User: The target is a GreA/GreB transcription elongation factor C-terminal domain-containing protein from Actinomycetota: MSTKATTSRGRNRNASQALRLTPGGYSGIAERIVDIREQRLPELRPLLVDKERDERDVAEFERLLVEANDLEALLAEAEIMTDDDLAFDGRIEVGMRVKVSMADGSHDWVRIVHPAEAFLDGERISQTSPLATALVGARKSDAVWVAAPSGVWSCTVLDVDPSVIDG

The starting binder is a nanobody: QVQLQESGGGLVQAGGSLRLSCAASGRTDSLDIVGWFRQAPGKEREFVAAIILSEGITNYADSVKGRFTISRDNAKNTVYLQMNSLKPEDTAVYYCAASSRGSPGGRIDYWGQGTQVTVSS

In silico complex, binder last:
Amino acid sequence: MSTKATTSRGRNRNASQALRLTPGGYSGIAERIVDIREQRLPELRPLLVDKERDERDVAEFERLLVEANDLEALLAEAEIMTDDDLAFDGRIEVGMRVKVSMADGSHDWVRIVHPAEAFLDGERISQTSPLATALVGARKSDAVWVAAPSGVWSCTVLDVDPSVIDG
Amino acid sequence: QVQLQESGGGLVQAGGSLRLSCAASGRTDSLDIVGWFRQAPGKEREFVAAIILSEGITNYADSVKGRFTISRDNAKNTVYLQMNSLKPEDTAVYYCAASSRGSPGGRIDYWGQGTQVTVSS
């Protein structure tokens, strides 16, 4: 029994209600947490008690601690995407791979992902990036304007792979 | 709904100049980005230039940078492409293309019919 009607939200529920990560994104973030807590923080901790400590080491330790805490909270709330969750109707959505033709003529595959997993490889681009923002909602064969602070350019969608599964 | 109409194409000798116009009509207050593409016979359509209407931010393909200038006249709902130092390689059909503000994505929703530019050597 839902005591809160799902229709009471003021924003698009799909965009605000569920945090979704690709399966590779979830595991990659988990590995980053382990790296921070078992490698990076222990390496820095002895440097913080030195009378001649470098304040840059203190700042890095604090940044990493906050990052690890934030990533753990993110994973606790995240849902792992499956191919069944994306009712593919030809429109590009977060999680999918897209082959694009760039203005310089190069062709690349990109995967649109949550910002937290964008660091995992060179194909992943954040859903908040200018390119990803331009691509979401487009279809194969569409041209899109990409508006970035550095300028505006175009790309063309050559292919869409709707699977959220790496590889 | 928006309609785009290009004009200003024609035949010009190498080294010459042309000014293309893209006049927008209909619900033009929703337009966000307007730009130009071109397509020569047997080639893929290529980006030429674009302008973000609200901010005036522009960009150009490397092949036209320094020779072409995109500008706007918001009062006339018209975007211009000033083409100087034209080369035979600039020969193509030039298309105006536009997207609306507030639509998801950057998808180009509106295309003009195109205007032929021919640069003789």

Where do they meet?

Model: The site centers on the target's strand residues Asp142 to Trp145 and Gly151 to Ser154. Binder Ile33, Phe37, Phe47, Ala50 and Ile108 gather around target Trp145, CDR2 covers target Val152, and CDR3 makes backbone hydrogen bonds to the target. Numbering runs sequentially along each chain, without an antibody scheme. All structures and binding effects here are computed and would need experiments to confirm them.

User: The first step puts threonine in place of Ile33, a CDR1 residue resting on target Trp145 and Val152. True or false: this favors binding.

Model: False; it is predicted to disfavor binding. The variant has no reliable placement on the target, so its contacts are unknown. Smaller, more polar threonine probably covers those hydrophobic side chains less well. The starting design remains the baseline.

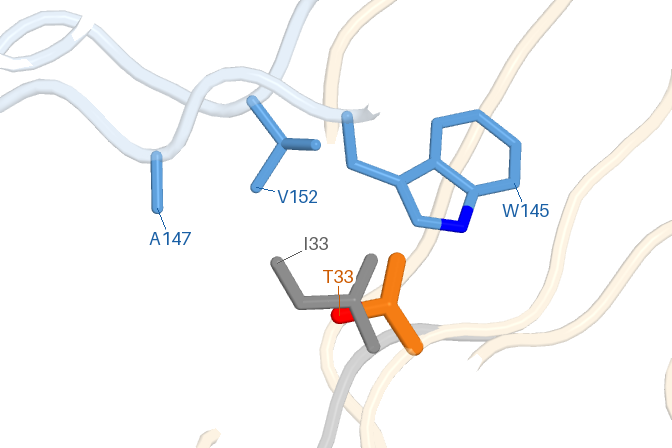
Threonine (orange) in place of binder Ile33 (gray), with target Trp145, Ala147 and Val152 in blue. In every panel, a dashed line is a polar contact in that particular model; the text goes by what most predictions agree on, which may be fewer bonds.

User: Ala50 in CDR2 also lies against target Trp145 and Val152. Would a variant with aspartate there outcompete the baseline?

Model: No, it is expected to lose. No clear binding arrangement emerges, but burying a charge against nonpolar groups is a plausible cost.

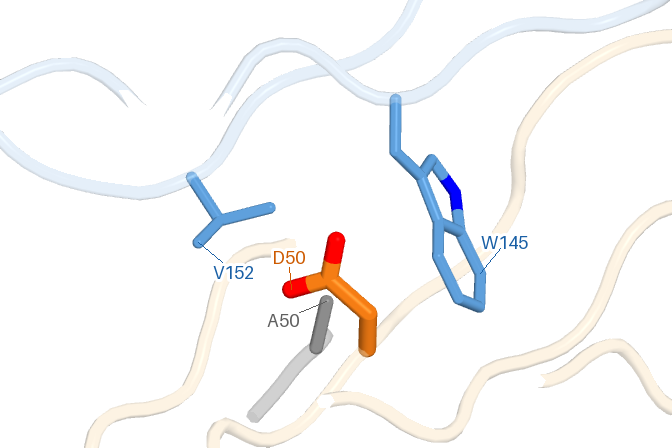
Aspartate in place of binder Ala50, with target Trp145 and Val152.

User: Next come asparagine in place of Ile33, isoleucine in place of Ala50, glycine in place of Ala98 and leucine in place of Gly106. In CDR3, Ala98 grazes target Trp145, while Gly106 makes backbone hydrogen bonds with target Ala134 and Trp145. How does the affinity compare?

Model: Its predicted affinity falls short of the baseline, and its position is uncertain. All four mutations border target Trp145 and may disturb its surroundings, but none can be singled out.

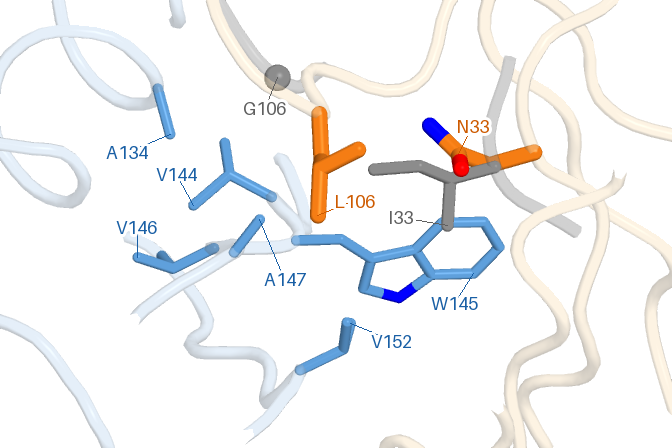
Leucine in place of binder Gly106 and asparagine in place of Ile33, with target Ala134, Trp145 and Val152.

User: Ser99 in CDR3 only brushes target Trp145. Is threonine in its place an improvement?

Model: No, a predicted regression, with no dependable structure. The extra methyl group may be awkward so near the target's ring.

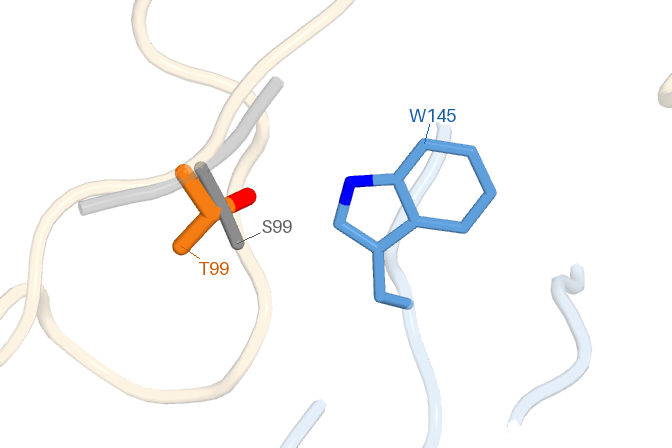
Threonine in place of binder Ser99, with target Trp145.

User: What's alanine in place of binder Gly106 likely to do, given that glycine's backbone bonds to target Ala134 and Trp145?

Model: Diminish binding greatly, the prediction says. Alanine might shift the loop without adding useful contact, but with no trustworthy complex the cause stays open.

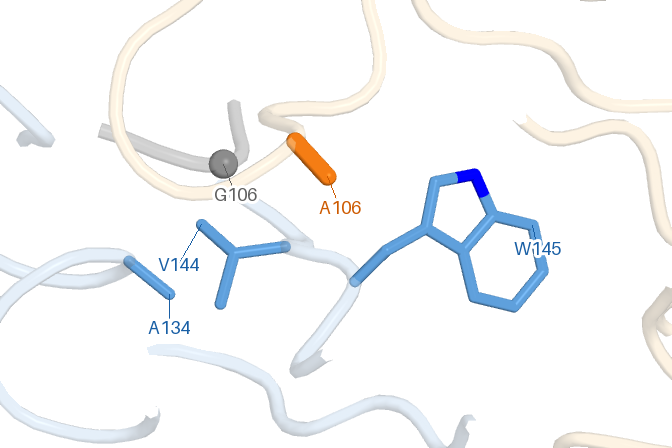
Alanine in place of binder Gly106, with target Ala134, Val144 and Trp145.

User: True or false: isoleucine in place of binder Ala50, beside target Trp145 and Val152, favors binding on its own.

Model: False; computed binding is weaker, and the contacts are unresolved. Since both a charged and a hydrophobic replacement lose, space may be the limit here.

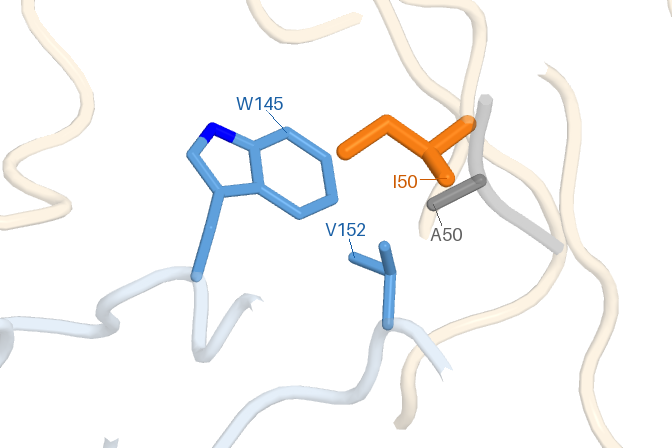
Isoleucine in place of binder Ala50, with target Trp145 and Val152.

User: Asp109 in CDR3 has no consistent contact with the target. Would a variant with glutamine there outcompete the baseline?

Model: Yes, it is predicted to. Gln109 makes no lasting contact either, so contacts do not explain the gain. Removing a negative charge might suit a target that is acidic overall. This mutation joins the baseline.

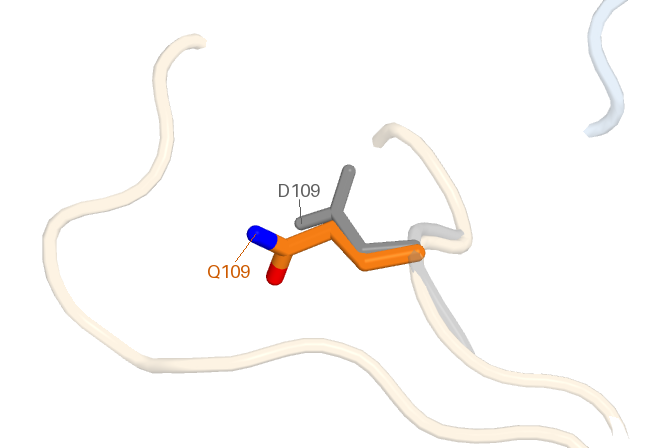
Glutamine in place of binder Asp109, with no target residue near enough to draw.

User: This step combines asparagine in place of Asp32, histidine in place of Thr58, lysine in place of Gly105 and tyrosine in place of Gly106. Asp32 in CDR1 has no regular target partner, and Thr58 in CDR2 skims target Val152. In CDR3, Gly105 lightly meets target Thr133, Ala134 and Val136, and Gly106 has its backbone bonds to target Ala134 and Trp145. How does the affinity compare?

Model: It outperforms the baseline by a wide predicted margin. Binder Tyr106 keeps the backbone bond to target Trp145, loses the one to Ala134, and lies against target Ala134, Trp145 and Ala147. Binder Asn32 and Lys105 hold no persistent contacts, His58 grazes target Gly151 and Val152, and binder Ile57 now rests on target Pro149 as well as Gly151.

An aromatic ring covering that nonpolar patch is an appealing explanation, though no variant isolates the tyrosine. All four mutations carry forward.

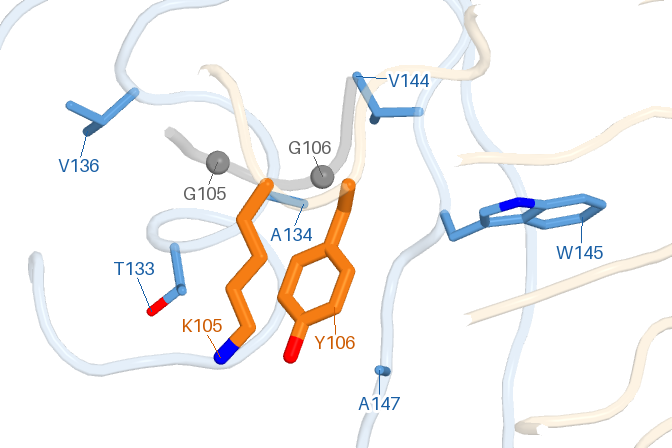
Tyrosine in place of binder Gly106 and lysine in place of Gly105, with target Thr133, Ala134, Val136, Trp145 and Ala147.

User: Binder Ala50 still sits against target Trp145 and Val152. Does leucine in its place improve binding?

Model: No, it is a large predicted regression. The variant finds no convincing fit, which again suggests too little room for a bigger side chain.

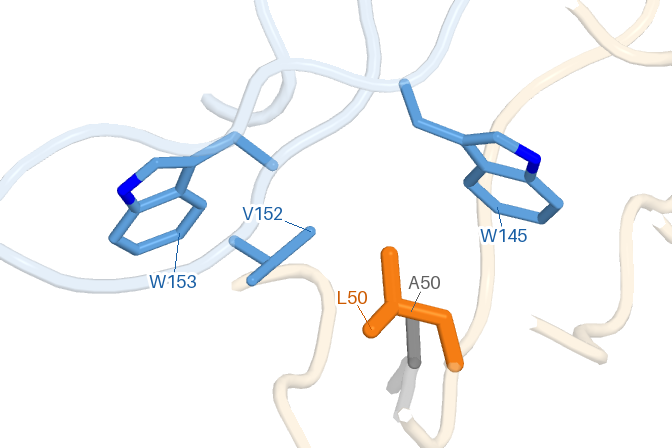
Leucine in place of binder Ala50, with target Trp145, Val152 and Trp153.

User: Gly35 in CDR1 just reaches target Trp145. What's glutamine in its place likely to do?

Model: Sharply diminish predicted binding. The new contacts cannot be read reliably, but glutamine may fill space that glycine leaves for the target's ring.

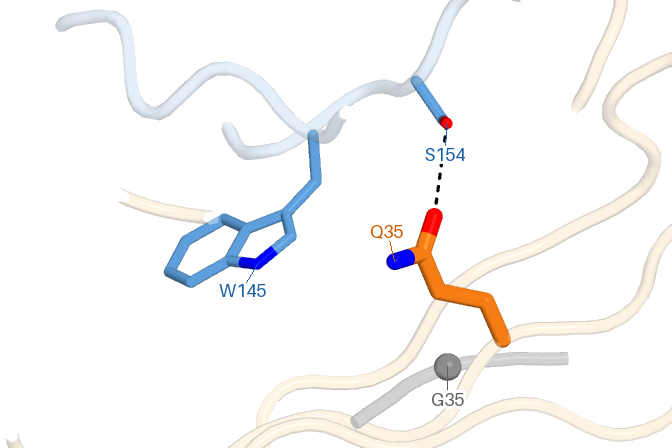
Glutamine in place of binder Gly35, with target Trp145 and Ser154.

User: In the current baseline, binder Ser99 hydrogen-bonds to target Trp145. True or false: leucine in its place favors binding.

Model: False; it is expected to disfavor binding strongly, and its placement is unsettled. Leucine has no hydroxyl and adds bulk. Threonine keeps a hydroxyl and also loses, so size probably matters.

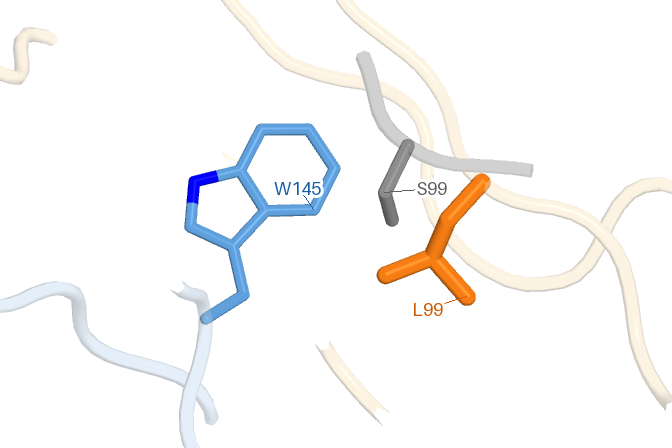
Leucine in place of binder Ser99, with target Trp145.

User: Ile108 in CDR3 shares a backbone hydrogen bond with target Ala143 and nestles against Ala143, Val144 and Trp145 on that strand. Would a variant with phenylalanine there outcompete the baseline?

Model: No, it is predicted to lose heavily. Phe108 keeps those contacts, but binder Phe37, Phe47 and Ala50 all lose their packing against target Trp145. Instead, binder Phe37 meets target Ala143, binder Phe47 meets target Ser154, and binder Asp62 meets target Asp104. The larger ring seems to preserve its own contacts while displacing those of its neighbors.

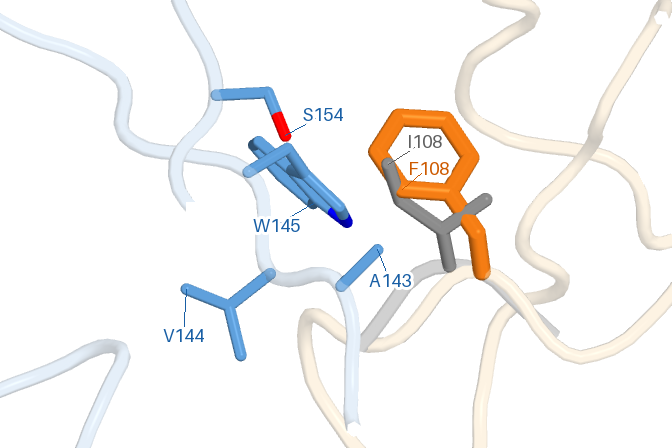
Phenylalanine in place of binder Ile108, with target Ala143, Val144, Trp145 and Ser154.

User: Now take leucine in place of binder Ala50, arginine in place of Ile57, lysine in place of Tyr106 and valine in place of Ile108. Ile57 in CDR2 leans on target Pro149 and Gly151, and the other three all contact target Trp145. How does the affinity compare?

Model: Computed affinity falls far short of the baseline, with no credible arrangement. Leucine at binder position 50 loses heavily alone and could account for this, so the other mutations cannot be judged.

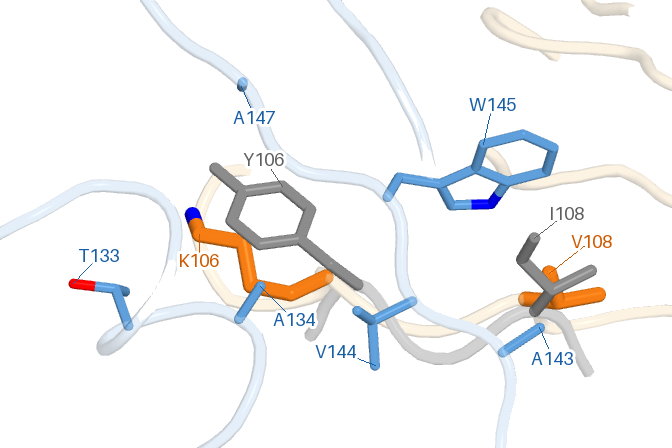
Lysine in place of binder Tyr106 and valine in place of Ile108, with target Ala134, Ala143, Trp145 and Ala147.

User: Consider aspartate in place of binder Gly35, proline in place of Ala50, glycine in place of Asn59 and arginine in place of Ser99. Asn59 in CDR2 touches target Val152 and hydrogen-bonds to its backbone, while the others border target Trp145. Is this an improvement?

Model: No, a severe predicted regression, with the contacts undetermined. Charges crowding the target's tryptophan, proline distorting the binder's backbone and removal of the asparagine side chain could each contribute.

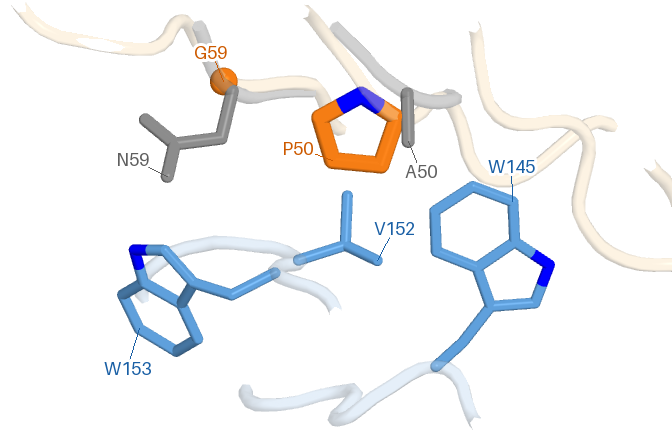
Proline in place of binder Ala50 and glycine in place of Asn59, overlaid on the baseline's pose, with target Trp145, Val152 and Trp153.

User: Arg101 in CDR3 has no stable contact with the target. What's proline in its place likely to do?

Model: Enhance binding, by the prediction. Pro101 has no regular partner either. Elsewhere, binder Phe47 gains packing against target Ser154, and binder Tyr106 loses it against target Ala134. Those shifts do not clearly explain the gain, though proline may stiffen the loop in a useful shape. This becomes the baseline.

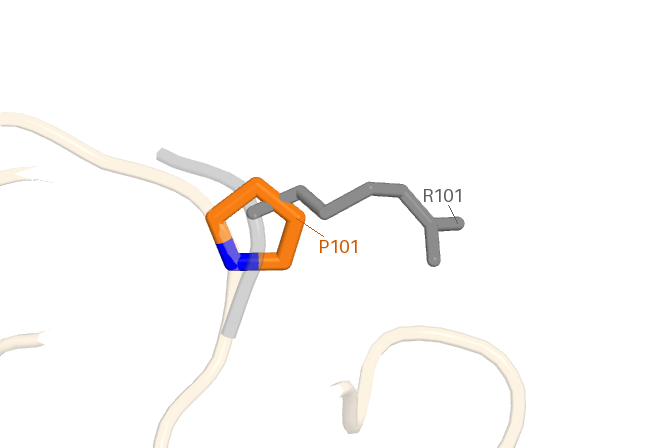
Proline in place of binder Arg101, with no target residue near enough to draw.

User: This step puts valine in place of binder Ala50, arginine in place of Ile57, asparagine in place of Ser103 and glutamine in place of Tyr106. Ala50 contacts target Trp145 and Val152, and Ile57 contacts target Pro149 and Gly151. In CDR3, Ser103 brushes target Arg91 and Gly137, while Tyr106 covers target Trp145 and Ala147 and keeps its backbone bond. True or false: these mutations favor binding.

Model: False; modelled binding is much weaker, and no firm placement emerges. Crowding at binder position 50 and loss of the tyrosine ring are plausible causes, but they cannot be separated. The baseline stands.

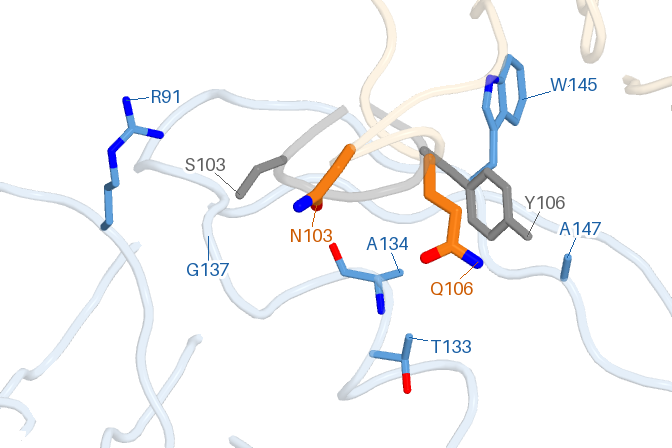
Glutamine in place of binder Tyr106 and asparagine in place of Ser103, with target Arg91, Gly137, Trp145 and Ala147.

User: Which design is best overall?

Model: The one carrying Asn32, His58, Pro101, Lys105, Tyr106 and Gln109: QVQLQESGGGLVQAGGSLRLSCAASGRTDSLNIVGWFRQAPGKEREFVAAIILSEGIHNYADSVKGRFTISRDNAKNTVYLQMNSLKPEDTAVYYCAASSPGSPKYRIQYWGQGTQVTVSS

It is predicted to bind far better than the starting design, with moderate confidence in the modelled interface.

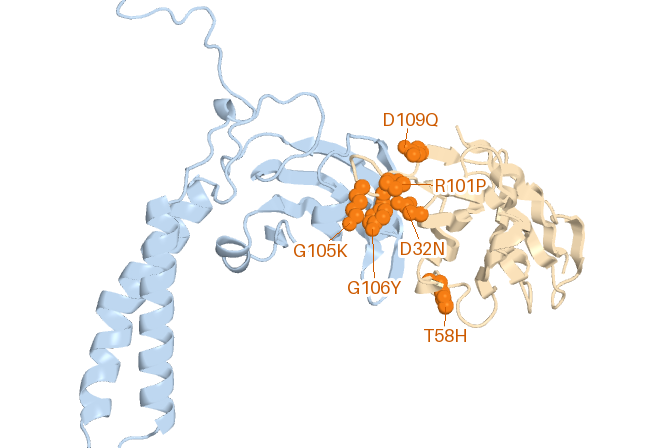
The whole final complex, with the target pale blue, the binder pale orange and side chains that differ from the start as orange spheres.

User: What does this target want from a binder?

Model: The predictions favor a snug, mostly hydrophobic enclosure for target Trp145 and Val152, built from binder Ile33, Phe37, Phe47, Ala50, Ile52 and Ile108, with Ile57 reaching target Pro149. Hydrogen bonds from binder Asn59, Tyr106 and Ile108 anchor it to the target's backbone at Val152, Trp145 and Ala143, respectively.

They favor small residues beside the tryptophan, namely binder Gly35, Ala50 and Ser99, where every larger replacement tried loses. Tyrosine at binder position 106 is favored as part of a set with Asn32, His58 and Lys105. Pro101 and Gln109 each help without steady contact, so CDR3 positions off the interface deserve attention too.

The predictions argue against bulk or charge at the small positions, and against threonine at binder position 33, alanine at 106 and phenylalanine at 108. Around this tryptophan, even a hydrophobic side chain appears useful only if it fits.